# A Helical Minibinder Against an AsnC Family Transcriptional Regulator

The surface covered by this minibinder comprises a helix, neighbouring strands and adjoining loops of an AsnC family transcriptional regulator from Hyphomicrobiales. All structures and binding outcomes here are computed predictions, with none measured experimentally.

Target sequence: MDQFDVKLLQALQSDGRLSNFELADVVGLSASQCSRRRAALENAGTIASYHAHLDRESLGLGIVVFVQVTLATHSPDNSRRFLKLIESLEEVQEAYALTGEADYLIKATITDLRALSRLLNDVFLPHDSVAHVRSSIVLNRLKQTSQLPLGHLMPADKSKAHPAGRSRSRGNAHPQSKQSRKA

Starting binder, 73 residues: SRAEEVFRQFKEMLLKVIDHVEDAARISEYGRQFLGIWEDLLSDEGKEILRRLATEDAAEEENKAPARAFLRQ

Predicted structure:
Amino acid sequence: MDQFDVKLLQALQSDGRLSNFELADVVGLSASQCSRRRAALENAGTIASYHAHLDRESLGLGIVVFVQVTLATHSPDNSRRFLKLIESLEEVQEAYALTGEADYLIKATITDLRALSRLLNDVFLPHDSVAHVRSSIVLNRLKQTSQLPLGHLMPADKSKAHPAGRSRSRGNAHPQSKQSRKA
Amino acid sequence: SRAEEVFRQFKEMLLKVIDHVEDAARISEYGRQFLGIWEDLLSDEGKEILRRLATEDAAEEENKAPARAFLRQ
């Protein structure tokens, strides 16, 4: 992986719908080189997939909740039953086994507090694998980005010493809300 | 009971909303949703206190302070 591949990844993280011609302008390669390099990164699995990011509130999904779950027992059978439950729940977007106090942390996206009440009372707590749950709703999203930091993959910066005020990274100043004009 | 434990957690959640959300319309919406779920577990006094919180003008301290006191019980 070279600096051109890293620049391609940075551009595609900002806008996955960029054409090879648009990538060529951003990266400083030919469109055919961008096409081959993009295909190679996809085939290697470095580019895992492409997805649209949806605005949950405009779709009536007003609540993001984190649920800490403690299992009734730590047997392999209980863990398997719990994982089957999680796989069956479309509202669960992420689930993590933790080293802390709780056994699992669940992130769910739901419509409202009544949906949360049903998730806790009718789904998690009645389930044989679950002993205890504690939920926290998200009041404010203070930061959200899907972009991975790729600076460690860039060649060493060879620029001379510059005043700190001029070298602010601009790659992150705009693109998190890039919208229909690039679609 | 499991229902009572979830009710306690929702009370804690509403306290956090009252303390950390500045937008009165958001506070009122959470109050309305809380009432819709838990009305049967509330005393007549608790219902009245939370109905005041659930109005559009619910961000006023005269409505928040009684709600905090009730929810902490």

Each variant is compared with the parent sequence, meaning the best design so far. Its mutations are carried forward only if it improves on that parent.

## Contacts with the target's strand and helix

If Q9Y is made, the binder is predicted to bind the target far worse. Gln9, in the binder's first helix, hydrogen-bonds to the backbone of target Val133 and Ser135. With tyrosine, no reliable complex emerges, probably because a bulky ring cannot reproduce the amide's pairing with the strand.

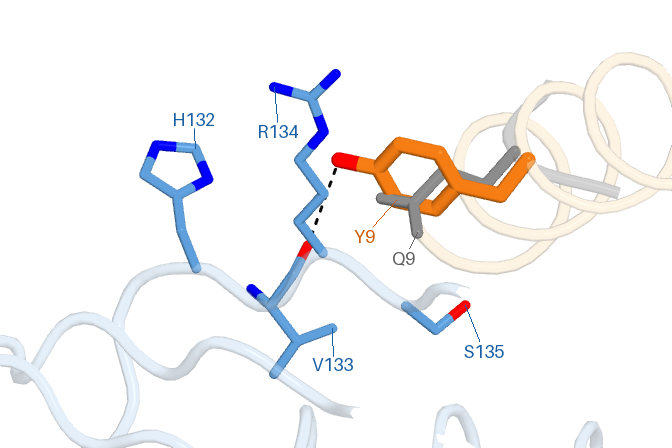
Q9Y, with the old side chain in gray, the new in orange, and target His132, Val133, Arg134 and Ser135 in blue. Dashes in these pictures mark polar contacts in a single prediction; the text goes by what most predictions agree on, which may be fewer bonds.

The binder with I37V is predicted to outbind the parent sequence, and replaces it. This second-helix position rests against target Leu113 and Arg114 with either side chain, while binder Gln33 gains contact with target Asp112. Removing one carbon may let the helix settle more snugly.

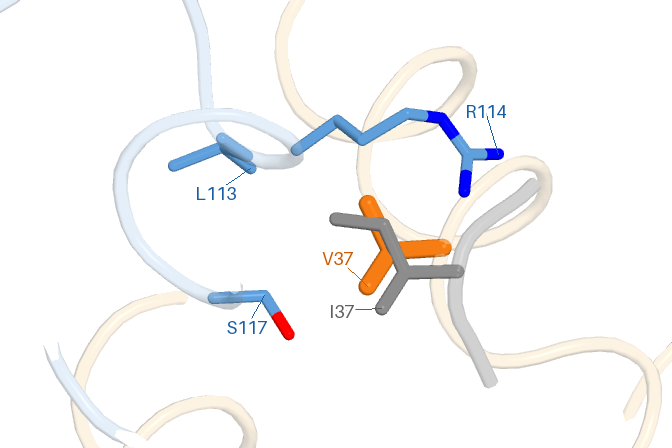
I37V beside target Leu113, Arg114 and Ser117.

Should the binder carry R2K/V6I/Y30F/A65E, its modelled affinity holds about steady. Binder Lys2 still touches target Leu125 but loses arginine's hydrogen bond to its backbone, while Ile6 newly reaches that leucine. Binder Phe30 keeps target Ile137 and trades Ile63 for Leu113, and position 65 makes no lasting contact. Small gains and losses may cancel.

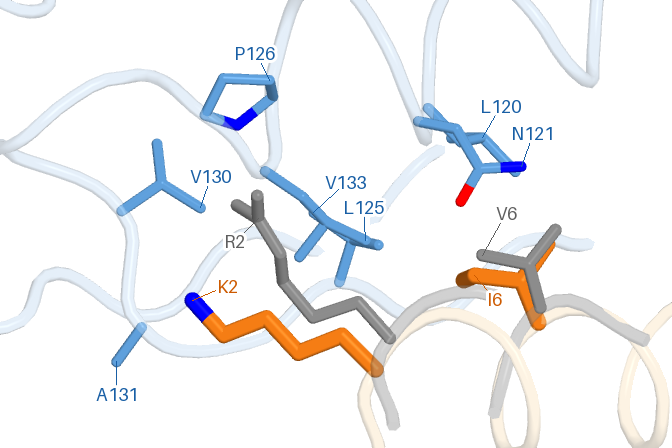
V6I and R2K near target Leu120, Asn121, Leu125 and Pro126.

Per the model, M13I probably does not alter affinity. Methionine in the binder's first helix reaches target Leu116 and Ile137, whereas the shorter isoleucine meets only Ile137. The extra reach appears dispensable.

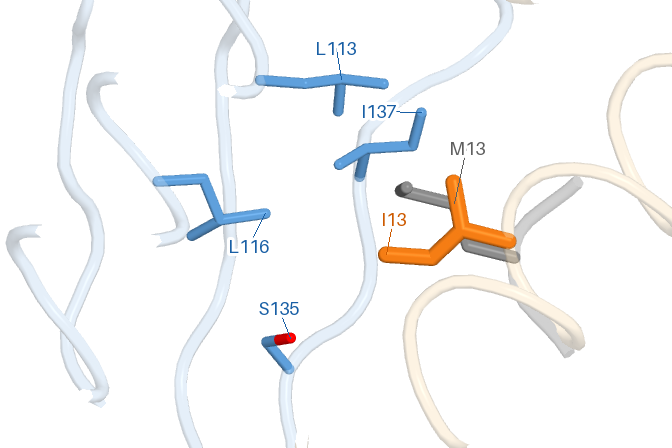
M13I among target Leu113, Leu116, Ser135 and Ile137.

If F10I/F34L/V37M is introduced, predicted binding is far worse. In the parent, binder Phe10 lies against target Leu113, Leu116 and Ser117, Phe34 grazes Leu113, and Val37 meets Leu113 and Arg114. The variant cannot be placed with confidence. All three replacements are hydrophobic, suggesting that shape also matters along this target helix.

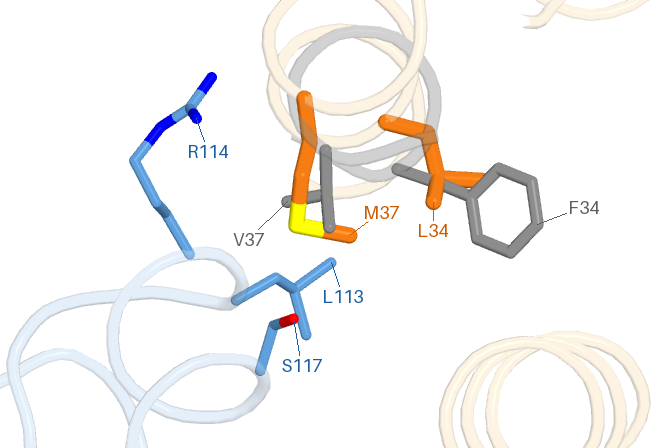
V37M and F34L beside target Leu113, Arg114 and Ser117.

The binder with Q9E/Q33H/F34M is expected to underperform the parent sequence by a wide margin. It replaces both Gln9 and Gln33, the latter bonded to the backbone of target Leu113, along with the lightly engaged Phe34, and has no dependable binding position. Charged glutamate cannot donate a hydrogen bond as glutamine does, a plausible cause that this variant does not isolate.

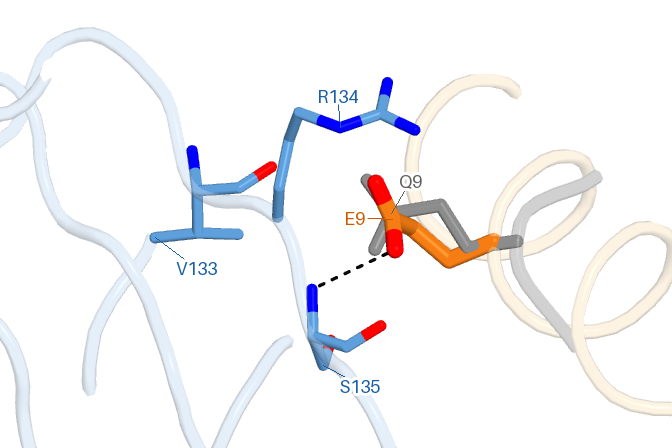
Q9E beside target Val133, Arg134 and Ser135.

## The hydrophobic patch and its rim

Should the binder carry M13I/V21L/G36E, its predicted affinity rises, and all three mutations are kept. Binder Ile13 again retains target Ile137 without Leu116. Binder Leu21, in a loop, brushes target Asn140 as well as Leu139, and Glu36 keeps glycine's backbone hydrogen bond to target Arg114. Since M13I alone is neutral, leucine's reach or glutamate's charge near the arginine may be responsible.

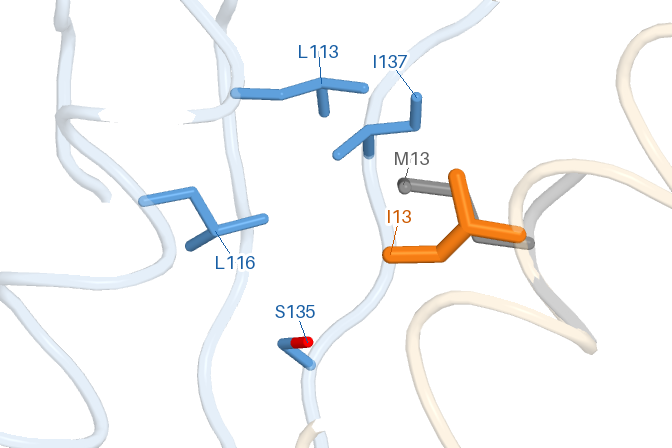
M13I with target Leu113, Leu116, Ser135 and Ile137.

Per the model, F10L probably lowers affinity sharply. The binder's phenylalanine covers target Leu113, Leu116 and Ser117, but its replacement only skims the two leucines. In this parent, the smaller side chain seems to leave the patch underfilled.

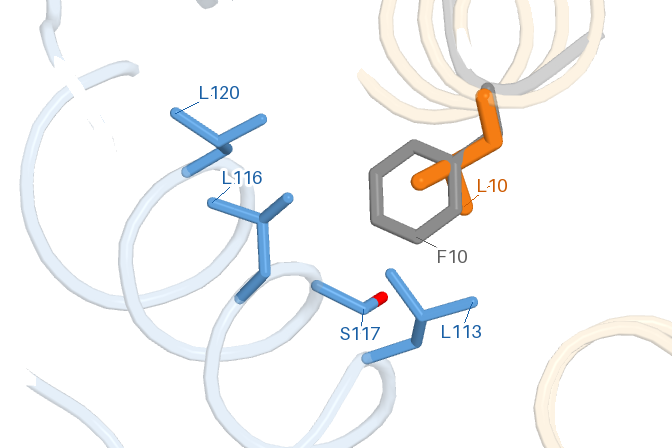
F10L facing target Leu113, Leu116, Ser117 and Leu120.

If R2M/E12D/W38L is made, the binder is expected to bind far worse. In the parent, binder Arg2 leans on target Leu125, Glu12 lightly meets target Arg134, and Trp38 grazes target Ser117 and Asn121. No convincing complex remains, and these modest contacts do not reveal which mutation is responsible.

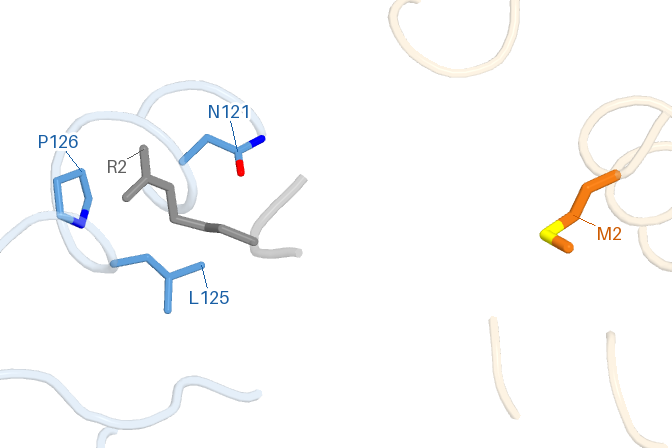
R2M, laid onto the earlier design's pose, near target Asn121, Leu125 and Pro126.

The binder with I18V roughly matches the parent sequence in predicted binding. Neither side chain at this first-helix position has a persistent target contact, which is consistent with so little change.

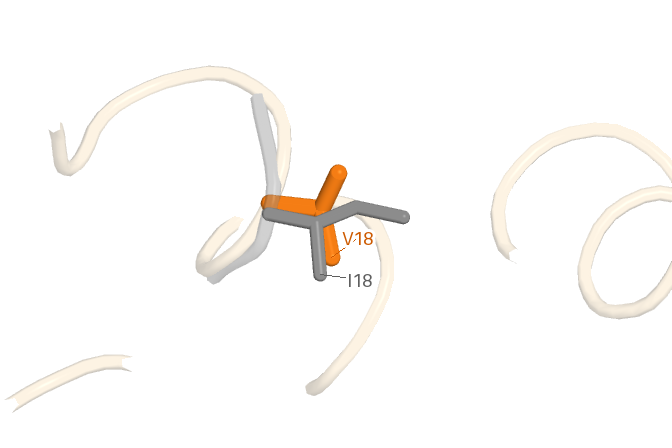
I18V, with no target residue close enough to be drawn.

Should the binder carry F10Y/Y30E/V37T, its computed affinity falls steeply. All three original side chains touch target Leu113, and binder Tyr30 also covers target Ile137. The variant finds no reliable placement, plausibly because two new hydroxyls and a carboxylate are costly to bury against a nonpolar surface.

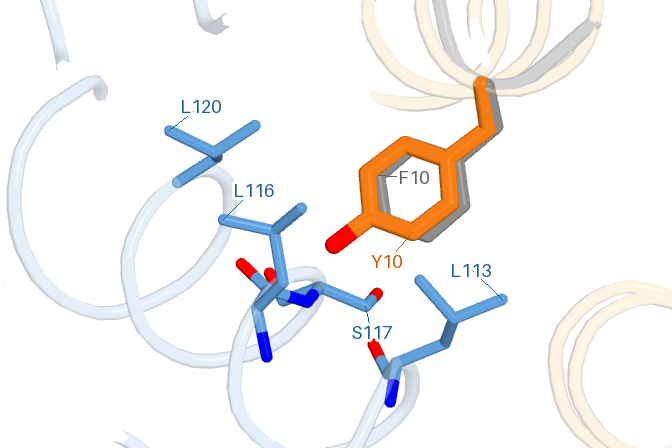
F10Y, laid onto the earlier design's pose, facing target Leu113, Leu116, Ser117 and Leu120.

Per the model, A3S/V6I/H20M/E36G probably leaves affinity unchanged. Binder Ser3 loses alanine's faint contact with target Asn121, Ile6 adds target Leu125, and Met20 takes histidine's place against target Leu139. Binder Gly36 preserves the backbone bond to target Arg114, suggesting that glutamate is unnecessary there, although the other mutations could mask a loss.

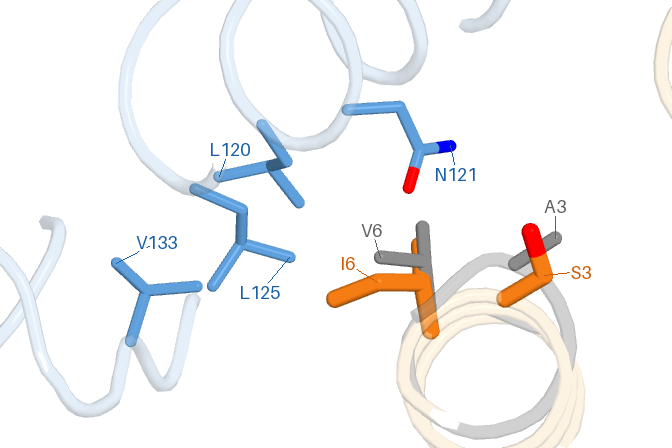
V6I and A3S near target Leu120, Asn121, Leu125 and Val133.

If Q33I is made, the binder is predicted to bind far worse. Binder Gln33 sits against target Asp112 and Leu113 and hydrogen-bonds to the latter's backbone. Isoleucine's side chain cannot make that bond, which may be why the model no longer places the binder confidently.

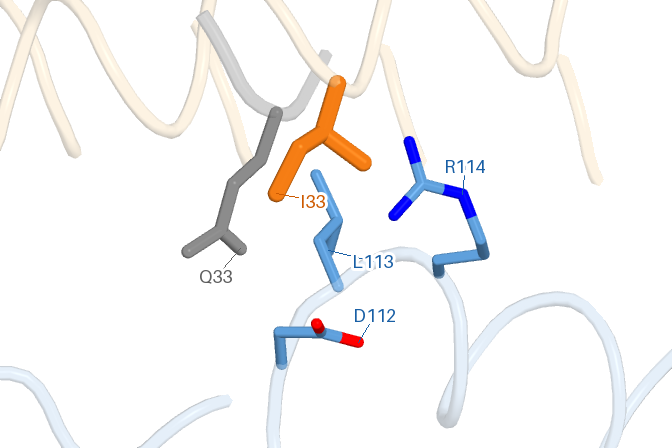
Q33I beside target Asp112, Leu113 and Arg114.

## The target helix and the loop around target Leu139

The binder with F10L/W38F/E56P/E60D is predicted to outbind the parent sequence, and succeeds it. Binder Leu10 keeps only target Leu116, and Phe38 brushes target Ser117 but no longer Asn121. Elsewhere, binder Val6, Leu21 and Tyr30 gain packing against target Ser117, Leu139 and Ile63, respectively. Because F10L alone is strongly unfavorable, its effect evidently depends on its companions. A smaller ring at position 38 may let the helices reseat, though loop residues Pro56 and Asp60 could act indirectly despite lacking steady target contacts.

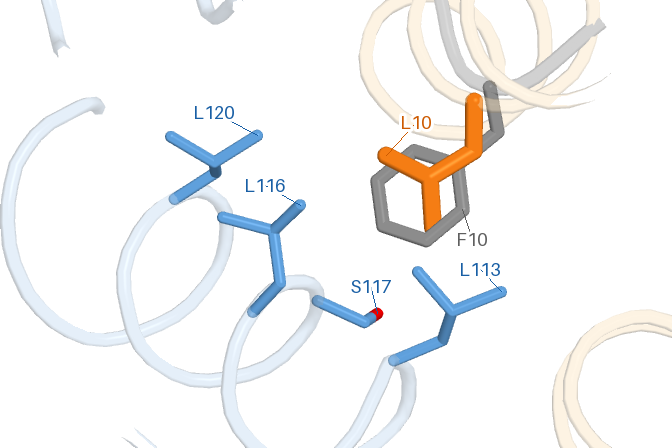
F10L among target Leu113, Leu116, Ser117 and Leu120.

Should the binder carry V6I/L21V/P56E, its predicted affinity drops greatly. In the parent, binder Val6 fits against target Ser117, Leu120 and Asn121, Leu21 meets target Leu139, and Pro56 has no lasting contact. The variant yields no trustworthy complex. V6I is tolerated in earlier combinations but may crowd this interface, or the cause may lie in the shorter residue 21 or a more flexible loop.

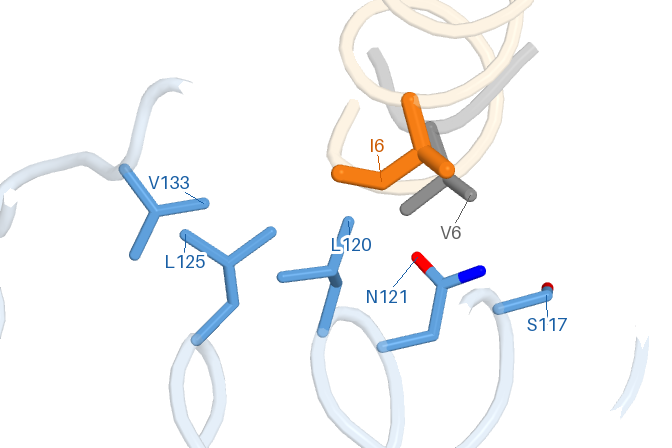
V6I near target Ser117, Leu120, Asn121 and Leu125.

Per the model, I18V/H20R/G31A probably boosts affinity, making this variant the parent sequence. Binder Arg20 lies against target Leu139 as histidine does, and positions 18 and 31 have no steady contact before or after. The contacts therefore do not explain the gain. I18V alone is neutral in an earlier parent, so arginine's long side chain or helix stabilization by alanine seems a likelier cause.

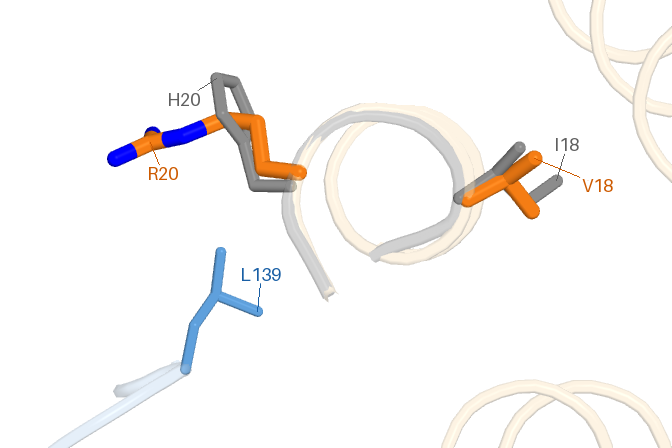
H20R and I18V with target Leu139.

If L10M/R20H/F34L/V37I is made, modelled binding is far worse. Binder Met10 adds target Leu113 and Ser117, Ile37 adds Leu113, and Leu34 still only grazes that leucine. However, binder His20 has a looser hold on target Leu139, and binder Ile13 and Gln33 lose packing against target Ser135 and Asp112, respectively. Extra contact in one place may displace the binder elsewhere.

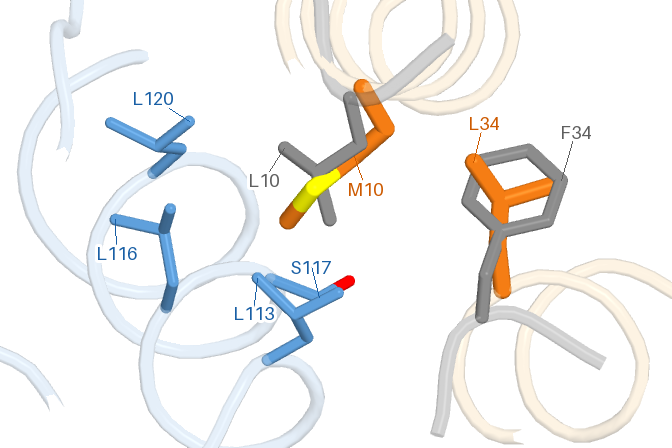
L10M and F34L facing target Leu113, Leu116, Ser117 and Leu120.

## The interface as a whole

The best design carries F10L/M13I/I18V/H20R/V21L/G31A/G36E/I37V/W38F/E56P/E60D. It is predicted to bind far better than the starting binder, with a confidently modelled interface.

Final sequence: SRAEEVFRQLKEILLKVVDRLEDAARISEYARQFLEVFEDLLSDEGKEILRRLATPDAADEENKAPARAFLRQ

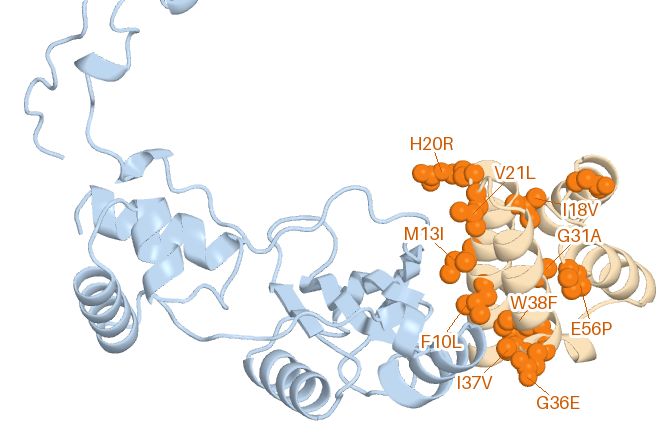
The final complex, with the target in pale blue, the binder in pale orange, and side chains that differ from the start as orange spheres.

The predictions favor hydrophobic packing flanked by hydrogen bonds to the target's backbone. Glutamines at binder positions 9 and 33 have the clearest support, since a single mutation at either is very costly. Binder Arg2 bonds to target Asn121, Arg26 bonds to target Leu139 and Asn140, and Glu12 forms a salt bridge with target Arg134, although none of these is tested alone.

For packing, the favored design places Val6, Leu10 and Val37 along the target helix, Ile13 and Tyr30 over target Ile137, and the long side chains of Arg20 and Leu21 against target Leu139. Valine is preferred to isoleucine at position 37. Position 10 accepts phenylalanine, with leucine favored only in the company of W38F/E56P/E60D. The predictions argue against replacing either glutamine, crowding polar groups onto the patch around target Leu113, or resizing a buried side chain without regard to its neighbours.